# Design review: a helical minibinder against a DUF3102 family protein

A phenylalanine on one helix of the target, a DUF3102 family protein from Hyphomicrobiales, sat amid a long, largely hydrophobic site edged with charged residues. The starting design, a 68-residue minibinder, laid two helices along it.

Target sequence: MTQLASNALSVSAESVRELVEASDLLASQSIEKALEAGHLLIAAKAECRHGEWLPFLKRAGVGERKAQRLMKLSASGLKPSAVSGFGGIRGALEFLTRRAKAARHFDEALASVLSGGYGTAELEAALLLEDEMIEMFPEEKRGPLRRHRPEHDVTSILKRIAQIKTDEPEAA

Starting binder sequence: MKEELEEEFLEFFSNFLSLLLKMLLEAAKERRENREESREKFEEKYQELKEDFLEFMEKVFLFLFRPQ

Co-folded model of the target and the binder:
Amino acid sequence: MTQLASNALSVSAESVRELVEASDLLASQSIEKALEAGHLLIAAKAECRHGEWLPFLKRAGVGERKAQRLMKLSASGLKPSAVSGFGGIRGALEFLTRRAKAARHFDEALASVLSGGYGTAELEAALLLEDEMIEMFPEEKRGPLRRHRPEHDVTSILKRIAQIKTDEPEAA
Amino acid sequence: MKEELEEEFLEFFSNFLSLLLKMLLEAAKERRENREESREKFEEKYQELKEDFLEFMEKVFLFLFRPQ
Repeated sequence: MTQLASNALSVSAESVRELVEASDLLASQSIEKALEAGHLLIAAKAECRHGEWLPFLKRAGVGERKAQRLMKLSASGLKPSAVSGFGGIRGALEFLTRRAKAARHFDEALASVLSGGYGTAELEAALLLEDEMIEMFPEEKRGPLRRHRPEHDVTSILKRIAQIKTDEPEAA
Repeated sequence: MKEELEEEFLEFFSNFLSLLLKMLLEAAKERRENREESREKFEEKYQELKEDFLEFMEKVFLFLFRPQ
């Protein structure tokens, strides 16, 4: 009985290992196929004339939203390993959306500064992503991270920048 | 690993914010002096800092989203 139970557990462990490995391989292949499909969709859209895209998608059996998401993923240049690291296609797309939002706020802040502003509101909006990153840490770490984060420095420095503008209304 | 990321997060953001705000203060001072060269230099450094932030953001998301 003990020897038979030990043998049964060893066989079960081998079977579990094989199934987990197969599951991991299938997940990796799924990501690779999604990226390949996205590249083909990008190429096909570039060759479509007016009115040919939606019929193409219908023939491919791919909805517009799914096609857009696959093309966005493939256009990002993310490698399959990075997509897997984000927890799959959905996580990778969420990251790409957040990255684009941050980049837009940085670009808007720059444009404001170049046009004579200080870009403080836009810069503050871009830095709100710091809070989103802190929220991804375990709950017990969030308090210490917030106490050491530059939020206090950001507010103080933005007030300093605003004070400079007020104290120096015009050179002439 | 997560503890190392936590320390890296604090170090990166402290350095990033210090550089960015120093640049903004210098830009405010230099614009009062109306210097064209300072504007181009500011824009170049600003793009570098933006890229560093986005790259670090990717690193954080990859480590925190990674399957166990």

All structures and effects on binding were computed rather than measured. Every change was made in the binder, and residues numbered above 68 belong to the target.

## Round 1: p.Lys50Ile and p.Pro67Ser

Binder Lys50, on helix 2, lay against target Ala103 and Phe106 and formed a salt bridge with Asp107, while Pro67, in the tail, grazed Gly85. The variant's predicted grip on the target loosened sharply, and the starting design was kept. No reliable pose emerged. Losing the charge pair was a plausible cause, though the changes were not separated.

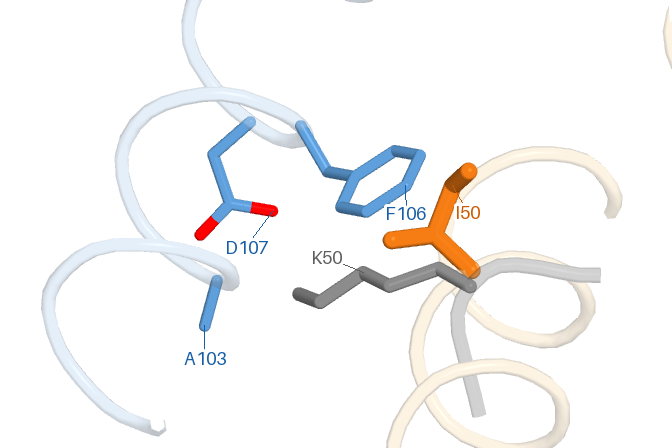
The p.Lys50Ile variant is laid onto the earlier pose, with the old side chain gray, the new one orange, and target Ala103, Phe106 and Asp107 blue. These views use one predicted model apiece and draw its polar contacts as dashes; only those that persist from model to model count as bonds in the text.

## Round 2: p.Phe42Gln and p.Phe53Met

On binder helix 2, Phe42 covered target Leu110 and Val113, and Phe53 met Phe106, Leu129 and Met133. With both changes in place, the binder was predicted to fall far short of the starting design, which stayed. The variant could not be placed with confidence, perhaps because two hydrophobic patches had lost their aromatic partners.

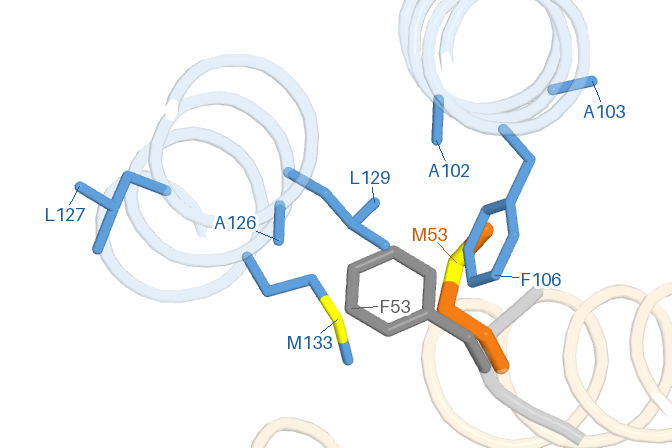
The p.Phe53Met change is shown among target Ala102, Phe106, Leu129 and Met133.

## Round 3: p.Leu17Met and p.Arg31Tyr

On binder helix 1, Leu17 touched target Val154. Arg31 lay against Gly116 and Tyr118, hydrogen bonding to Tyr118 and the Val113 backbone. Under these changes, predicted binding was better, and both were carried forward.

The pose shifted: Met17 met target Glu130 and Met133, and Tyr31 rested on Val113 and Leu114. Binder Phe13, Leu21 and Leu24 gained contacts with Met133, Ala126 and Phe106, respectively, while the binder's N-terminal loop left Phe137. Helix 1 probably sat more snugly against the target's helices.

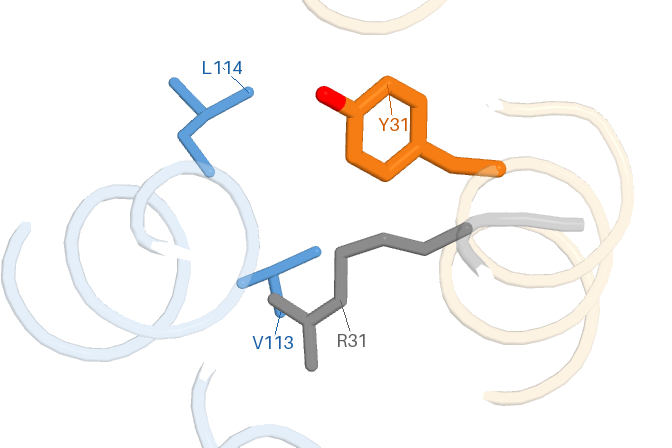
The p.Arg31Tyr change is shown beside target Val113 and Leu114, with the old binder laid onto the new pose.

## Round 4: p.Leu21Thr and p.Leu25Arg

Midway along binder helix 1, Leu21 contacted target Ala126, Leu129 and Glu130, and Leu25 contacted Glu122 and Leu123. The pair, when placed in the best design so far, favorably shifted modelled binding and was retained. Thr21 kept only Ala126 and Arg25 only Leu123, but binder Phe13 gained target Ile134. Polar side chains may have suited this glutamate-lined stretch better than leucines.

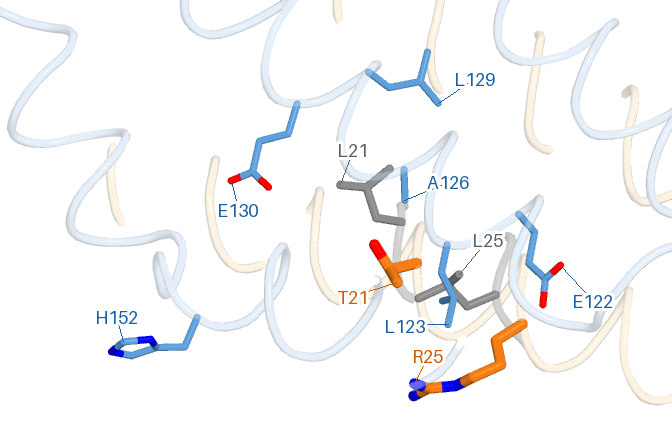
The p.Leu21Thr and p.Leu25Arg changes are shown near target Glu122, Leu123, Ala126, Leu129 and Glu130.

## Round 5: p.Tyr46Ile and p.Leu62Val

On binder helix 2, Tyr46 pressed against target Phe106 and Leu110 and hydrogen bonded to the backbone of both. Leu62 touched Gly85 and Phe86. The variant's computed grip loosened greatly, and it was dropped. Ile46 kept only Leu110, without hydrogen bonds, and Val62 only Phe86. These shorter, beta-branched residues probably lacked the necessary reach.

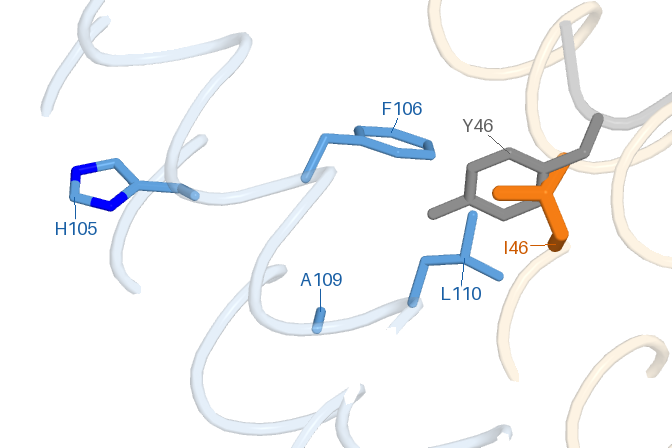
The p.Tyr46Ile change is shown with target His105, Phe106, Ala109 and Leu110.

## Round 6: p.Lys45Val, p.Tyr46Met and p.Met57Phe

Binder Lys45 had no stable partner, Tyr46 held target Phe106 and Leu110, and Met57 lay among Arg98, Arg99, Ala102, Met133 and Met136. With these helix 2 changes in place, the binder was predicted to trail the best design so far by a wide margin, and none was kept. Phe57 added target Phe95, while Met46 preserved the packing but lost the hydrogen bonds. That loss was a likely cause, although it was not isolated.

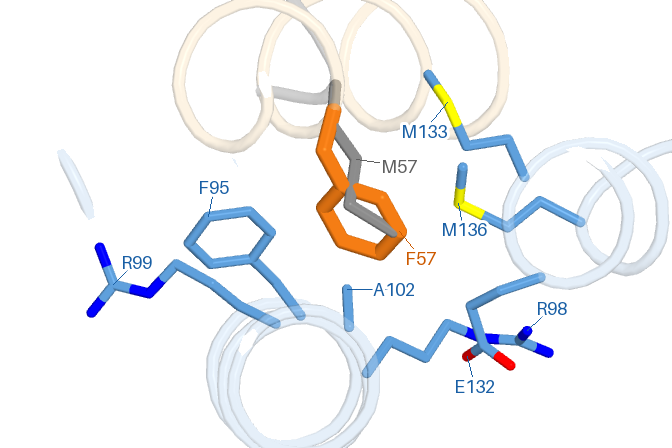
The p.Met57Phe change is shown among target Phe95, Arg98, Arg99, Met133 and Met136.

## Round 7: p.Thr21Val and p.Glu43Asn

Binder Thr21 touched target Ala126, and Glu43, on helix 2, leaned on Leu114. Under these changes, modelled binding was far worse, and both were discarded. Val21 had no lasting contact, Asn43 only brushed Leu110, and binder Phe13 lost target Ile134 and Leu145. Helix 1 seemed to have repacked, but the contacts did not reveal which change was responsible.

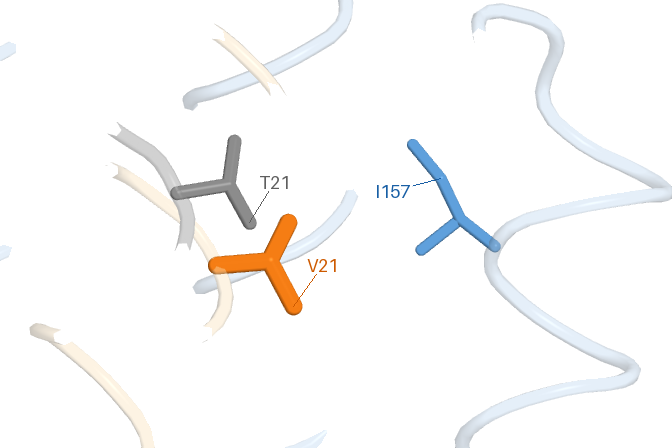
The p.Thr21Val change is shown with target Ile157, the old binder laid onto the new pose.

## Round 8: p.Ser14Ile and p.Arg35Phe

Binder Ser14, on helix 1, grazed target His148, and Arg35, on helix 2, grazed Gly116. These changes, when placed in the best design so far, shifted predicted binding very unfavorably and were dropped. Ile14 settled against His148, Phe35 found no steady partner, and binder Arg32 lost a hydrogen bond to the target's Tyr118 backbone. Such modest differences did not explain so large a decline.

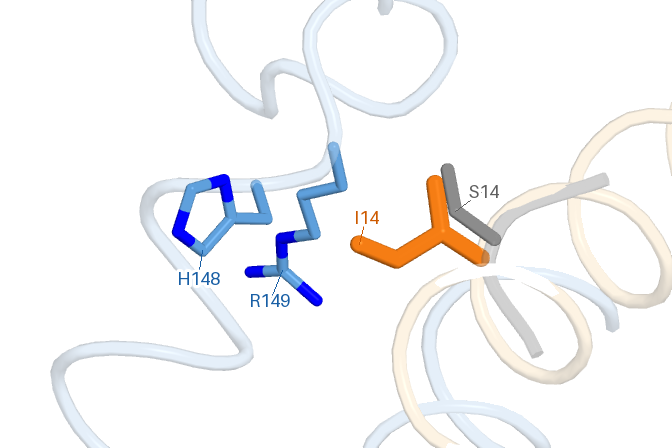
The p.Ser14Ile change is shown beside target His148 and Arg149.

## Round 9: p.Tyr46His and p.Val60Tyr

Binder Tyr46 bonded to the target backbone at Phe106 and Leu110, while Val60, further along helix 2, touched Met133, Met136 and Phe137. The variant's predicted grip loosened markedly, and it was set aside. Tyr60 kept the same partners, and His46 kept the bond to Phe106 but not to Leu110. Histidine may have been too short to replace tyrosine, though crowding at position 60 was also possible.

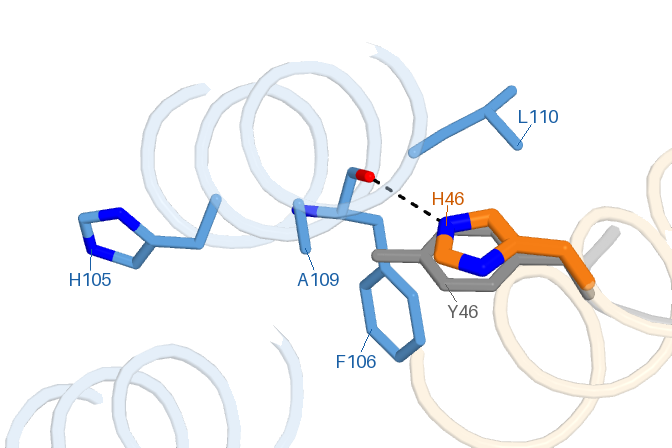
The p.Tyr46His change is shown with target His105, Phe106, Ala109 and Leu110.

## Round 10: p.Glu30Val, p.Phe42Leu and p.Glu58Met

Binder Glu30, on helix 1, made no stable contact. On helix 2, Phe42 covered target Leu110, Val113 and Leu114, and Glu58 lay against Phe86 and Phe95. With the three changes in place, the binder was expected to underperform the best design so far, which stood. The pose moved, and Met58 kept both partners while Leu42 lost the whole patch, suggesting that leucine could not substitute for the ring.

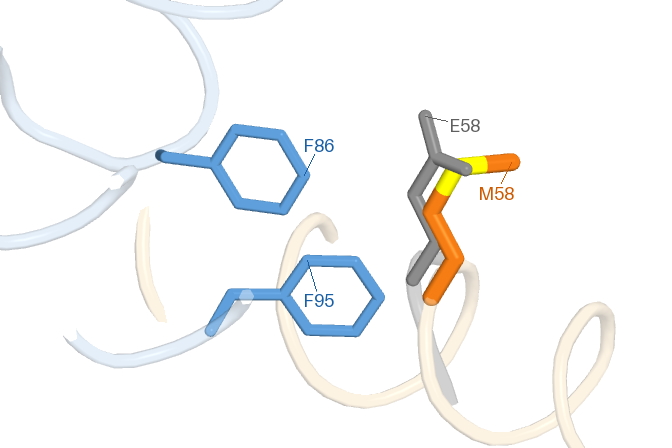
The p.Glu58Met change is shown beside target Phe86 and Phe95.

## Round 11: p.Met17Asn, p.Arg25Gln and p.Phe53Glu

Binder Met17 touched target Leu129 and Glu130, Arg25 touched Leu123, and Phe53 nestled among Ala102, Phe106, Leu129 and Met133. Under these changes, computed binding was far worse, and none survived. There was no trustworthy pose to inspect, but burying a carboxylate in the hydrophobic pocket around position 53 would probably have been costly.

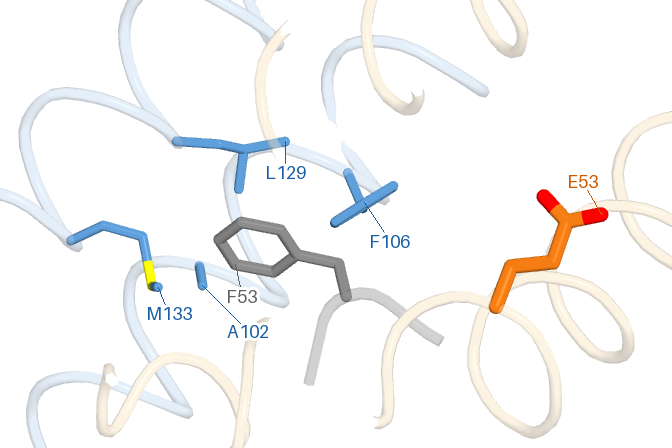
The p.Phe53Glu variant is laid onto the earlier pose among target Ala102, Phe106, Leu129 and Met133.

## Round 12: p.Leu10Val, p.Met57Phe and p.Phe65Lys

Binder Leu10, early in helix 1, touched target Leu145. Met57 lay among Arg98, Arg99, Ala102, Met133 and Met136, and Phe65, late in helix 2, touched Phe86. The trio, when placed in the best design so far, favorably shifted predicted binding and was carried forward.

Val10 met Leu145 and His148, and binder Ser14 gained a hydrogen bond to the His148 backbone. Phe57 gave up Ala102 but added Phe95 and Glu132, while Lys65 kept Phe86 and formed a salt bridge with Glu94. Fuller packing and the charge pair may both have helped. The result also suggested that Phe57 alone had not caused the decline in round 6.

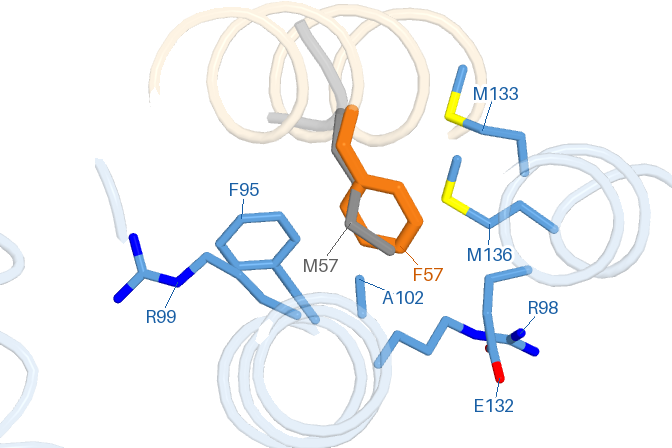
The p.Met57Phe change is shown with target Phe95, Arg98, Arg99, Glu132, Met133 and Met136.

## Round 13: p.Ser14Glu and p.Phe42Asn

Binder Ser14 bonded to the target's His148 backbone, and Phe42 covered Leu110, Val113 and Leu114. The variant's modelled grip loosened severely, and it was discarded. Glu14 merely skimmed His148 and Pro150, and Asn42 held nothing steadily. Losing the hydrogen bond, the hydrophobic cover or both could have accounted for this.

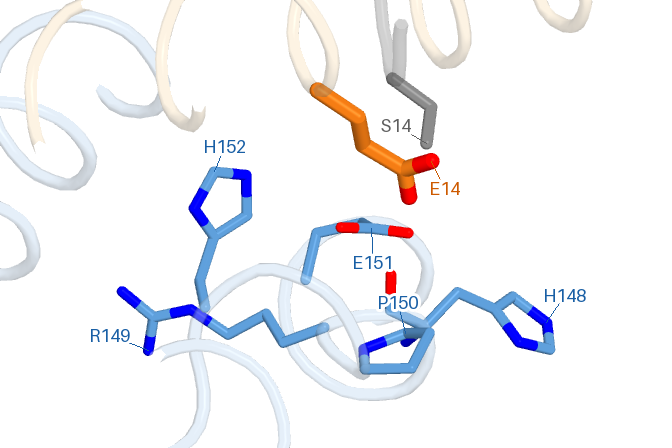
The p.Ser14Glu change is shown beside target residues His148 through His152.

## Round 14: p.Arg25Gln and p.Tyr31Lys

By now binder Arg25 touched target Leu123, paired with Glu122 and bonded to the Gly119 backbone. Tyr31 rested on Val113 and Leu114, bonding to the latter's backbone. With both changes in place, the binder was predicted to fall far below the best design so far, and neither was kept. In a shifted pose, Gln25 only brushed Arg160 and Ile164, and Lys31 had no stable partner. The replaced residues had probably held this end of helix 1 in register.

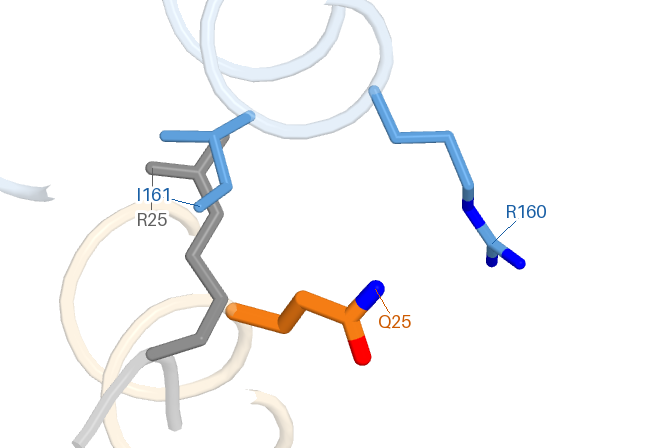
The p.Arg25Gln change is shown near target Arg160 and Ile161, with the old binder laid onto the new pose.

## Round 15: p.Val60Leu and p.Leu64Tyr

Late in binder helix 2, Val60 and Leu64 both contacted target Met136 and Phe137, and Val60 also met Met133. Under these changes, predicted binding was worse, and both were dropped. Those contacts persisted and Tyr64 added Pro138, but binder Lys65 came close to the like-charged target Arg98. The extra bulk may have nudged the helix end out of place.

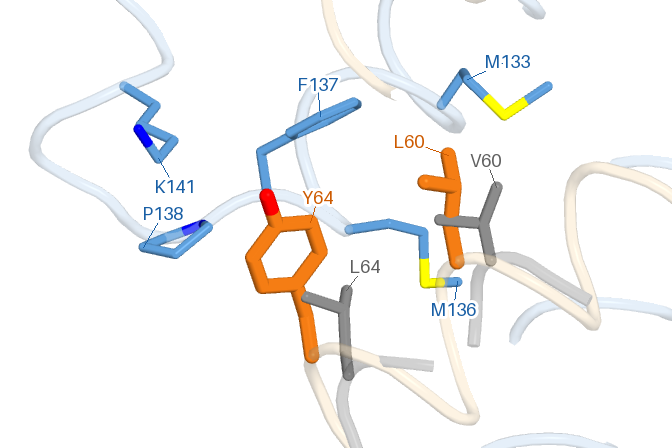
The p.Val60Leu and p.Leu64Tyr changes are shown with target Met133, Met136, Phe137 and Pro138.

## Round 16: p.Thr21Leu, p.Lys29Arg and p.Leu64Tyr

Binder Thr21 touched target Ala126, Lys29 on the same helix had no steady partner, and Leu64 met Met136 and Phe137. These changes, when placed in the best design so far, unfavorably shifted computed binding and were not retained. Leu21 added Leu123, Arg29 stayed unengaged, Tyr64 traded Met136 for Pro138, and binder Lys65 lost target Phe86. Tyr64, shared with round 15, was a plausible but unproven cause.

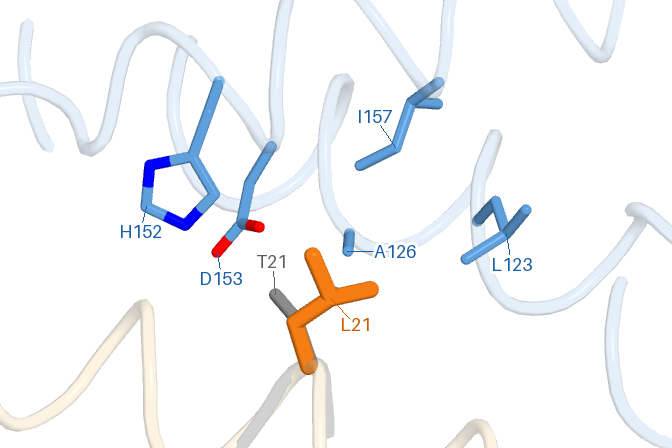
The p.Thr21Leu change is shown near target Leu123, Ala126, His152 and Ile157.

## The resulting design and what the target favored

The best design overall came from round 12 and was predicted to bind far better than the start. It carried p.Leu10Val, p.Leu17Met, p.Leu21Thr, p.Leu25Arg, p.Arg31Tyr, p.Met57Phe and p.Phe65Lys, and its interface was modelled with confidence.

Final binder sequence: MKEELEEEFVEFFSNFMSLLTKMLREAAKEYRENREESREKFEEKYQELKEDFLEFFEKVFLFLKRPQ

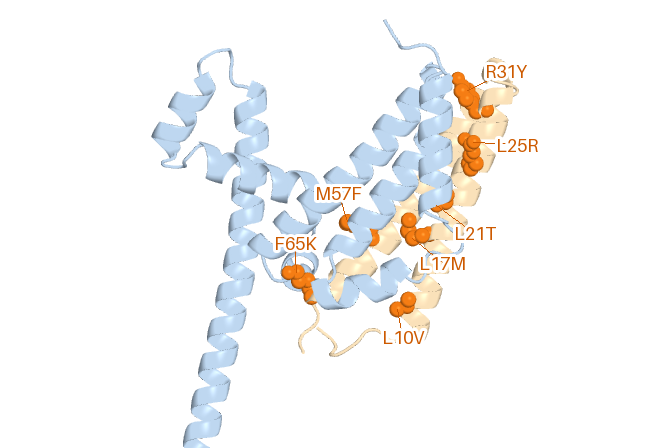
The final complex is shown with the target pale blue, the binder pale orange and side chains that differ from the start as orange spheres.

Because changes always came in groups, preferences at single positions remained inferences. On binder helix 2, the predictions favored an aromatic spine: Phe42 over target Leu110, Val113 and Leu114, Tyr46 bonded to the Phe106 and Leu110 backbone, Phe53 against Phe106, Leu129 and Met133, and Phe57 and the unvaried Phe61 beside Phe95 and Met136. Binder Lys50 and Lys65 complemented target Asp107 and Glu94.

On binder helix 1, they favored Met17 and the unvaried Phe13 for packing, compact Val10 and Ser14 near target His148, and Thr21 against Ala126. Further along, they favored Arg25 paired with target Glu122 and Tyr31 over Val113 and Leu114. The predictions disfavored variants that replaced the binder's rings at positions 31, 42, 46 or 53, removed the positive charge at 25 or 50, or added bulk at 14, 60 or 64.